Biochemist: The target is RecX from Actinomycetota, a regulator of the recombinase RecA. What is its binding site like?

Structural biologist: It is mostly helical, rich in arginine and lysine, with several tyrosines. The structures and binding changes we discuss are all computed predictions, not measurements.

Biochemist: The target sequence is: MGEEMISGEIKKAVNSALNYLGYRSRSINETKNYLKKKGYDEKIIKEAICYLEDKEYLDDLCFTKMWIRIRKENHLLGKCRIKSELLLKGINVGLIDEELDVLYSQEEENEKALEAARKQLKKYGEIEDEKKLQRLYRFLVNKGFRSEISRKTCKIFFDF

The starting minibinder, our first parent sequence, is: MSEDDIEYLEETVEESFEQLILVRKDFGVDLENPDMIEDLVESFLESLVFDLVSAIEFIEENQ

Modelled complex:
């Protein structure tokens, strides 16, 4: 059983990352960037990440599942936006597509778009229905719902 | 409130700002359209408030 000795700097980097992970699950890329911000050398970061992966403190699959669930439930985001967010977090596109297909069905995405629309419509006050329709459609697209879902959702509240 | 807690709150604000930039760049916001700007700003502030309240609650539960 040959375990590599951890240098004092690697141990410091690992402990710093463990504290960072205590607030929420993180992607590998997020954790690399955090350690860079803390001033660790690239070789030290690489060794710390390797250790954290080996010990299963970092797991991009688990992070991706958590991110999809939180973003759809707490912010009512569509798949397009969640995918863009995960790409920014450094998650592999194949993993993103696979987990979105599993965790975010089209039926559920339709339900989230409807929920988001109902909440947004309450904010529009007394403006013309045509203007409400335009604003609602753009809001849904900005939340990451593809145009077909956004248009379908708008048709529930407006005749056109 | 610890230094790490403050850093977490700062991260929360930074992530909200990154979301604003993502929406502006990737989802068709026209900065010369006042209605689109108003919708963008309202969405940003709502998400920021939600995320900050959640972060503060986490910190208070772990004191």
């Amino acid at each position: 059983m040959g375990e590599e000795m951890i240098s004092g700097e690697i141990k410091k980097a690992v402990n710093s990352a463990l504290n960072y992970l205590g607030y929420r699950s993180r992607s590998i890329n997020e954790t690399k960037n955090y350690l860079k911000k803390k001033g660790y050398d690239e070789k030290i970061i690489k060794e710390a990440i390797c250790y954290l992966e080996d010990k299963e403190y970092l797991d991009d699959l688990c992070f991706t599942k958590m991110w999809i669930r939180i973003r759809k439930e707490n912010h009512l985001l569509g798949k397009c936006r969640i995918k863009s967010e995960l790409l920014l977090k450094g998650i592999n596109v194949g993993l993103i597509d696979e987990e979105l297909d599993v965790l975010y069905s089209q039926e559920e995405e339709n339900e989230k778009a409807l929920e988001a629309a109902r909440k947004q419509l309450k904010k529009y006050g007394e403006i013309e229905d045509e203007k409400k329709l335009q604003r609602l459609y753009r809001f849904l697209v900005n939340k990451g719902f593809r145009s077909e879902i956004s248009r379908k959702t708008c048709k529930i509240f407006f005749d056109f | 409130m610890s230094e790490d807690d403050i850093e977490y709150l700062e991260e929360t604000v930074e992530e909200s700002f990154e979301q604003l930039i993502l929406v502006r760049k990737d989802f068709g916001v026209d900065l010369e359209n006042p209605d689109m700007i108003e919708d963008l700003v309202e969405s940003f502030l709502e998400s920021l408030v939600f995320d900050l309240v959640s972060a503060i609650e986490f910190i208070e539960e772990n004191q």

Replaced residues are always the binder's, and the partners they touch are RecX's. The first design has D5F in helix 1 and E38M in helix 2. D5 hydrogen-bonds to Y23, and E38 salt-bridges R135. Would it be preferred over the parent sequence?

Structural biologist: No, the parent is predicted to bind far better. The variant finds no reliable pose, perhaps because both polar side chains become hydrophobic.

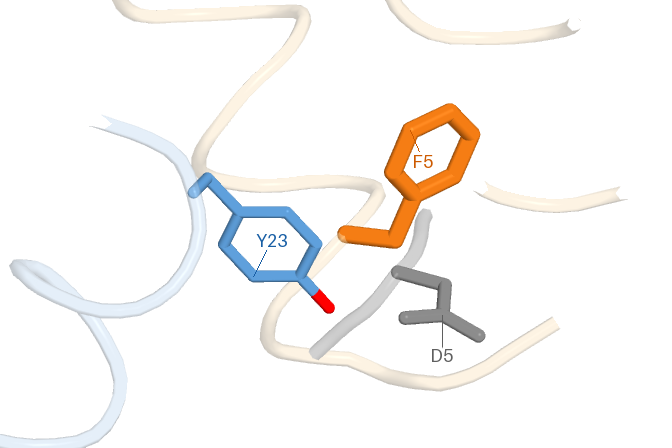
D5F beside RecX Y23, with the old side chain gray, the new one orange and target residues blue. Throughout, dashed lines are the polar contacts of just the one model drawn; the description keeps to bonds found in a majority of the models.

Biochemist: Would D5R with E15T outcompete the parent? In helix 1, E15 pairs with R24 and K89, near the like-charged E30.

Structural biologist: It is predicted to lose badly, again without a dependable placement. Trading acids for arginine and threonine probably suits this basic surface poorly.

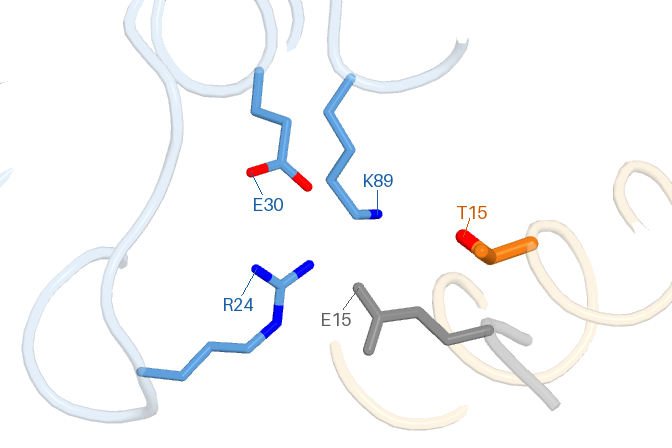
E15T with RecX R24, E30 and K89.

Biochemist: Is D26E with E46Y an upgrade or a downgrade? D26 in helix 1 grazes S84, and E46 in helix 2 salt-bridges K123.

Structural biologist: Neither; a sideways move in the predictions. The longer E26 hydrogen-bonds to S84, while Y46 has no lasting partner, so gain and loss may cancel.

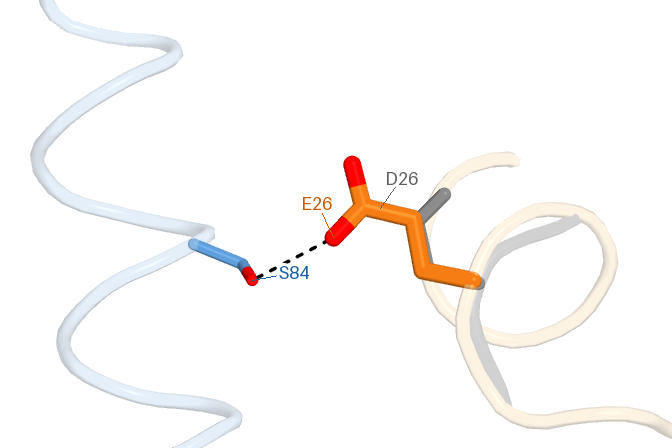
D26E with RecX S84.

Biochemist: Would D5S with E7D be preferred? D5 holds Y23, and E7 in helix 1 pairs with K38.

Structural biologist: No, predicted binding is far worse, with no settled pose. Serine lacks D5's charge, and aspartate may not reach the lysine.

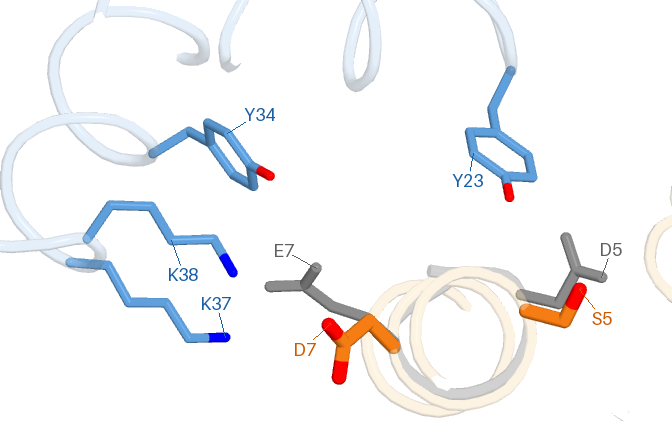
E7D and D5S laid onto the parent's pose, with RecX Y23, Y34, K37 and K38.

Biochemist: Would Q19S with M36D outcompete the parent? Q19 in helix 1 hydrogen-bonds to R81 and E85; M36 in helix 2 rests against R138.

Structural biologist: Yes, plausibly, by the predictions, and it becomes the parent sequence. S19 keeps the R81 bond, while D36 only brushes R138. The binder shifts, its E7 reaching K37 and its E11 reaching Y20. A smaller residue or added negative charge may allow better seating.

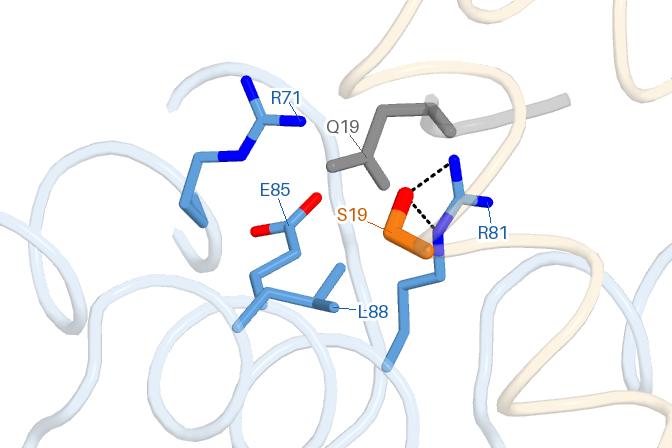
Q19S with RecX R71, R81, E85 and L88.

Biochemist: Is E11W with D39W an upgrade or a downgrade? E11 in helix 1 bonds to Y20 and R26, close to E30; D39 in helix 2 pairs with R135 and R138.

Structural biologist: A large predicted downgrade. In a shifted pose, W11 lies against Y20, Y34 and K37, and W39 against N142. That packing apparently cannot replace the salt bridges.

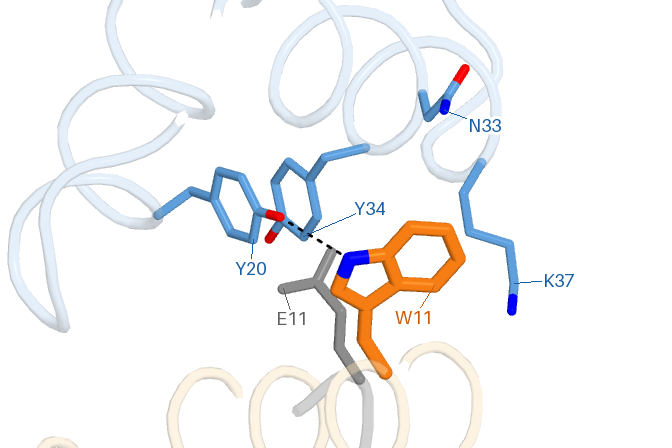
E11W with RecX Y20, N33, Y34 and K37, the old binder laid onto the new pose.

Biochemist: Would Y8M with V23D be preferred? In helix 1, Y8 leans on RecX Y23, and V23 on R81.

Structural biologist: No, the parent is strongly favored, and the variant has no trustworthy predicted pose. Losing the ring or putting charge into a packing position could be responsible.

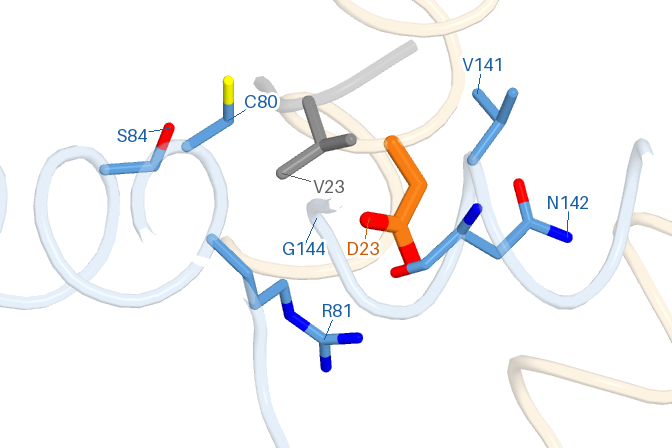
V23D laid onto the parent's pose, with RecX R81, N142 and neighbors.

Biochemist: Would D4V with F27Y outcompete the parent? D4 in helix 1 bonds to N19 and touches Y23; F27 in the loop meets V141, R146 and S147.

Structural biologist: No, it is predicted to lose. V4 touches Y23 but forfeits the hydrogen bond, and Y27 disengages, possibly because its hydroxyl fits poorly.

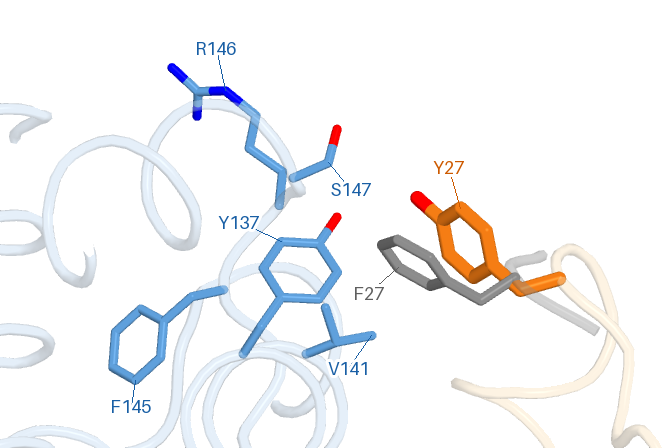
F27Y with RecX V141, R146, S147 and neighbors.

Biochemist: Is E7N with Y8D an upgrade or a downgrade? E7 pairs with K37 and K38, and Y8 sits against Y23.

Structural biologist: A steep downgrade, as modelled. D8 pairs with R26, but N7 has no partner, and the shifted binder loses contacts from D4 and D5 to Y23. The new salt bridge seems poor compensation.

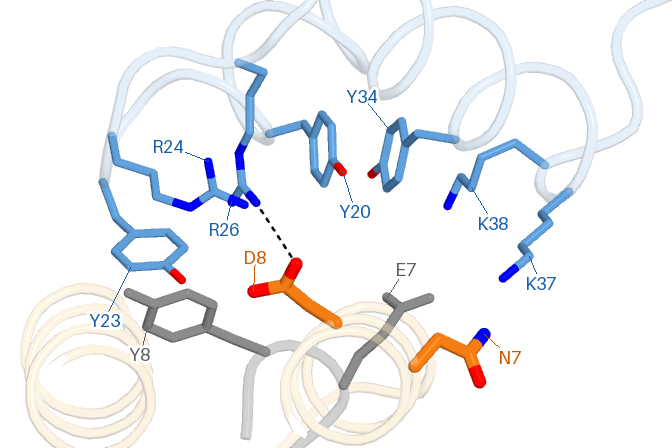
Y8D and E7N with RecX Y23, R26, K37, K38 and neighbors.

Biochemist: Would E7Q with F58Y be preferred? E7 has those lysines, and F58 in helix 2 touches Y23.

Structural biologist: No, the parent is expected to bind better. Y58 adds a bond to the G22 backbone, but Q7 merely skims Y34. The missing charge probably matters more.

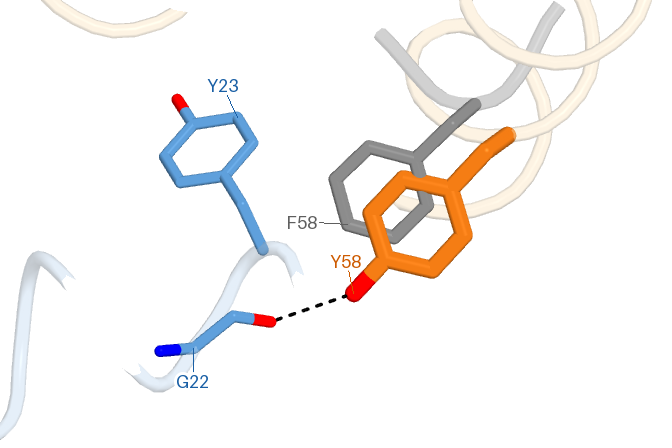
F58Y with RecX G22 and Y23.

Biochemist: Would N33D with D35F outcompete the parent? The binder's N33, in the loop, has no regular partner; D35 in helix 2 grazes K131 and R138.

Structural biologist: Yes, by a wide predicted margin, making it the parent sequence. The pose shifts, F35 settles against I127 and R135, and the binder's E7 bonds to Y34. D33 stays unengaged. New hydrophobic packing is a plausible cause, though D33 may contribute, for instance by preserving net charge.

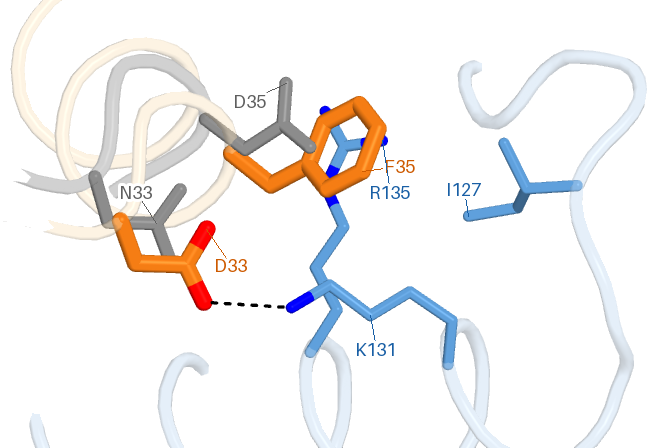
D35F and N33D with RecX I127, K131 and R135, the old binder laid onto the new pose.

Biochemist: Is E10K with E42D an upgrade or a downgrade? E10 in helix 1 has no stable contact; E42 in helix 2 pairs with K123.

Structural biologist: A predicted downgrade. Neither new residue engages RecX. Aspartate is probably too short for K123, and lysine adds unhelpful positive charge.

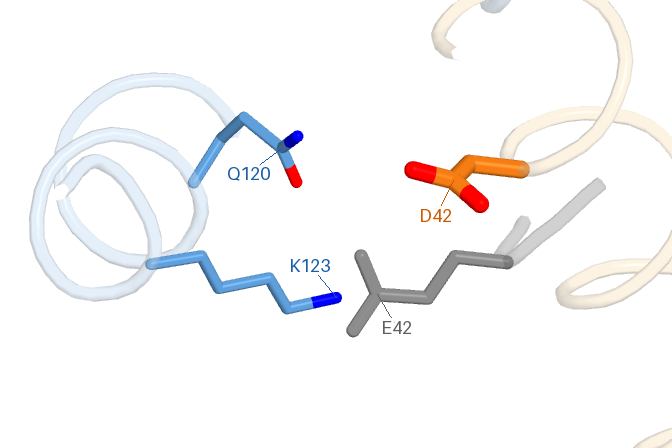
E42D with RecX Q120 and K123.

Biochemist: Would E11I with F27L be preferred? E11 holds Y20 and R26, while F27 now covers C80, R81 and S84.

Structural biologist: No, the parent is predicted to bind much better. The pose moves, with I11 against Y34 and L27 against R81 and N142. Losing the R26 salt bridge or the ring could explain it.

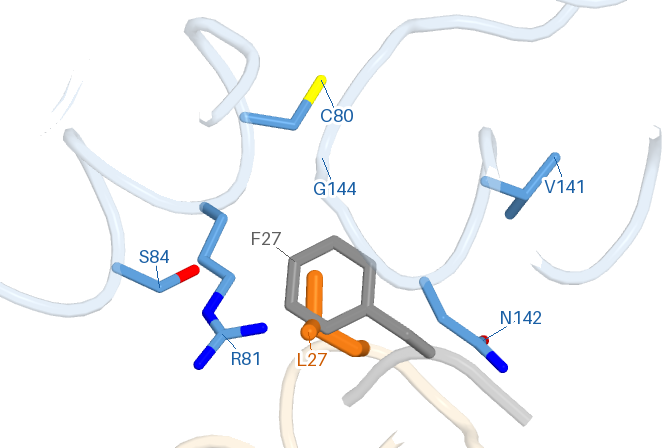
F27L with RecX C80, R81, S84, N142 and neighbors.

Biochemist: Would V23A with S47D outcompete the parent? V23 touches R81 and N142, and S47 in helix 2 hydrogen-bonds to H75.

Structural biologist: Plausibly not; the predictions look evenly matched, so the parent stays. A23 bonds to N142 through its backbone and D47 keeps H75, perhaps offsetting the lost packing.

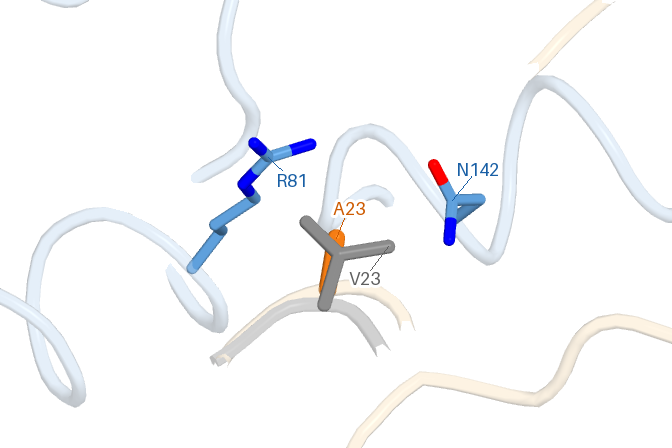
V23A with RecX R81 and N142.

Biochemist: Is E11L with D26S an upgrade or a downgrade? E11 bonds to Y20 and R26, and D26 hardly reaches S84.

Structural biologist: A large predicted downgrade. L11 nestles against Y20 and Y34, and S26 touches nothing consistently. Position 11 again seems to need its acid, despite nearby E30.

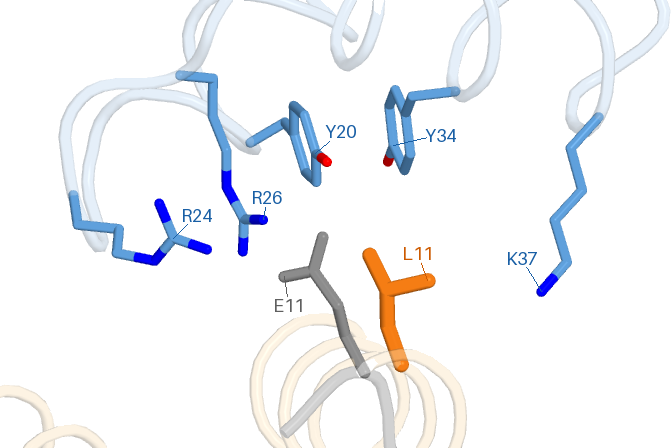
E11L with RecX Y20, R26, Y34 and neighbors.

Biochemist: Would V23I with F58I be preferred? V23 meets R81 and N142, and F58 meets RecX Y23.

Structural biologist: No, predicted binding is weaker. Both isoleucines keep those partners, and although the binder's E7 loses Y34, the contacts offer no clear explanation.

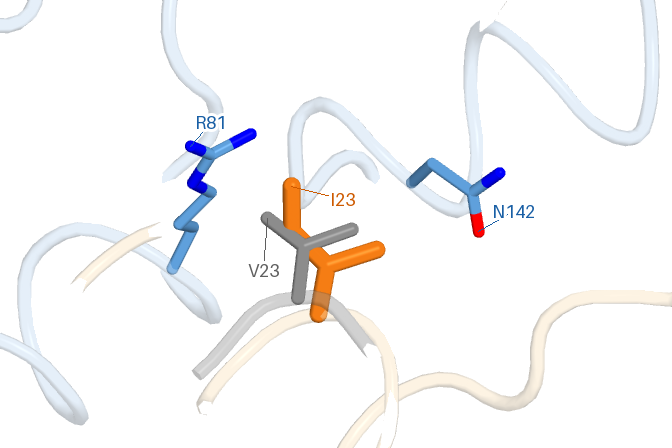
V23I with RecX R81 and N142.

Biochemist: Would E46Q with F50H outcompete the parent? In helix 2, E46 salt-bridges K123, and F50 rests on N74.

Structural biologist: No, it would be expected to lose. Q46 hydrogen-bonds to K123, and H50 still meets N74. Since E46Y appeared in an evenly matched design, the more polar histidine may be the cost, though neither replacement is isolated.

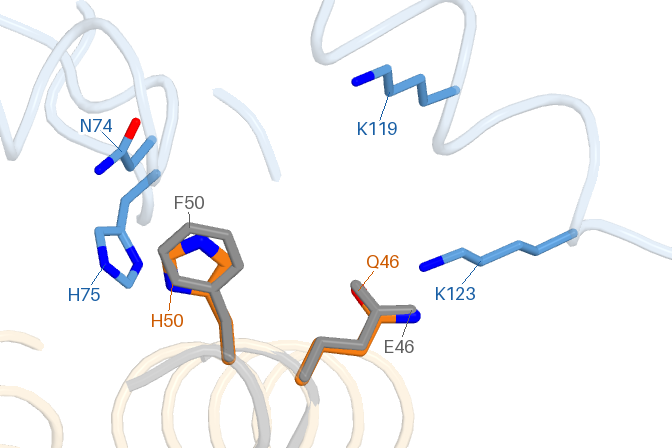
F50H and E46Q with RecX N74, H75, K119 and K123.

Biochemist: Which design is best overall?

Structural biologist: The one carrying Q19S, M36D, N33D and D35F, predicted to bind far better than the start, with a confidently modelled interface: MSEDDIEYLEETVEESFESLILVRKDFGVDLEDPFDIEDLVESFLESLVFDLVSAIEFIEENQ

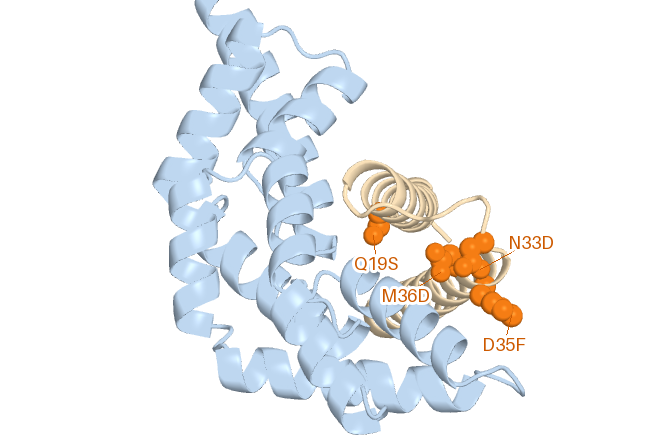
The final complex, with RecX pale blue, the binder pale orange and side chains that differ from the start as orange spheres.

Biochemist: So what does RecX want from a binder?

Structural biologist: Replacements came in pairs, so single positions remain inferences. The predictions favor acids that reach its basic residues: the binder's E7 to K38, E11 to R26, E15 to R24 and K89, D36 to R138, E38 and D39 to R135, and E42 to K123. They favor D5, Y8 and F58 around RecX Y23, a small polar residue at binder position 19, and phenylalanines at 27, 35 and 50, facing R81, I127 and N74 respectively. They disfavor replacing D5 or Y8, shortening or neutralizing E7, and putting hydrophobic side chains at 11. The binder's one added aromatic, F35, sits where the old acid was scarcely engaged.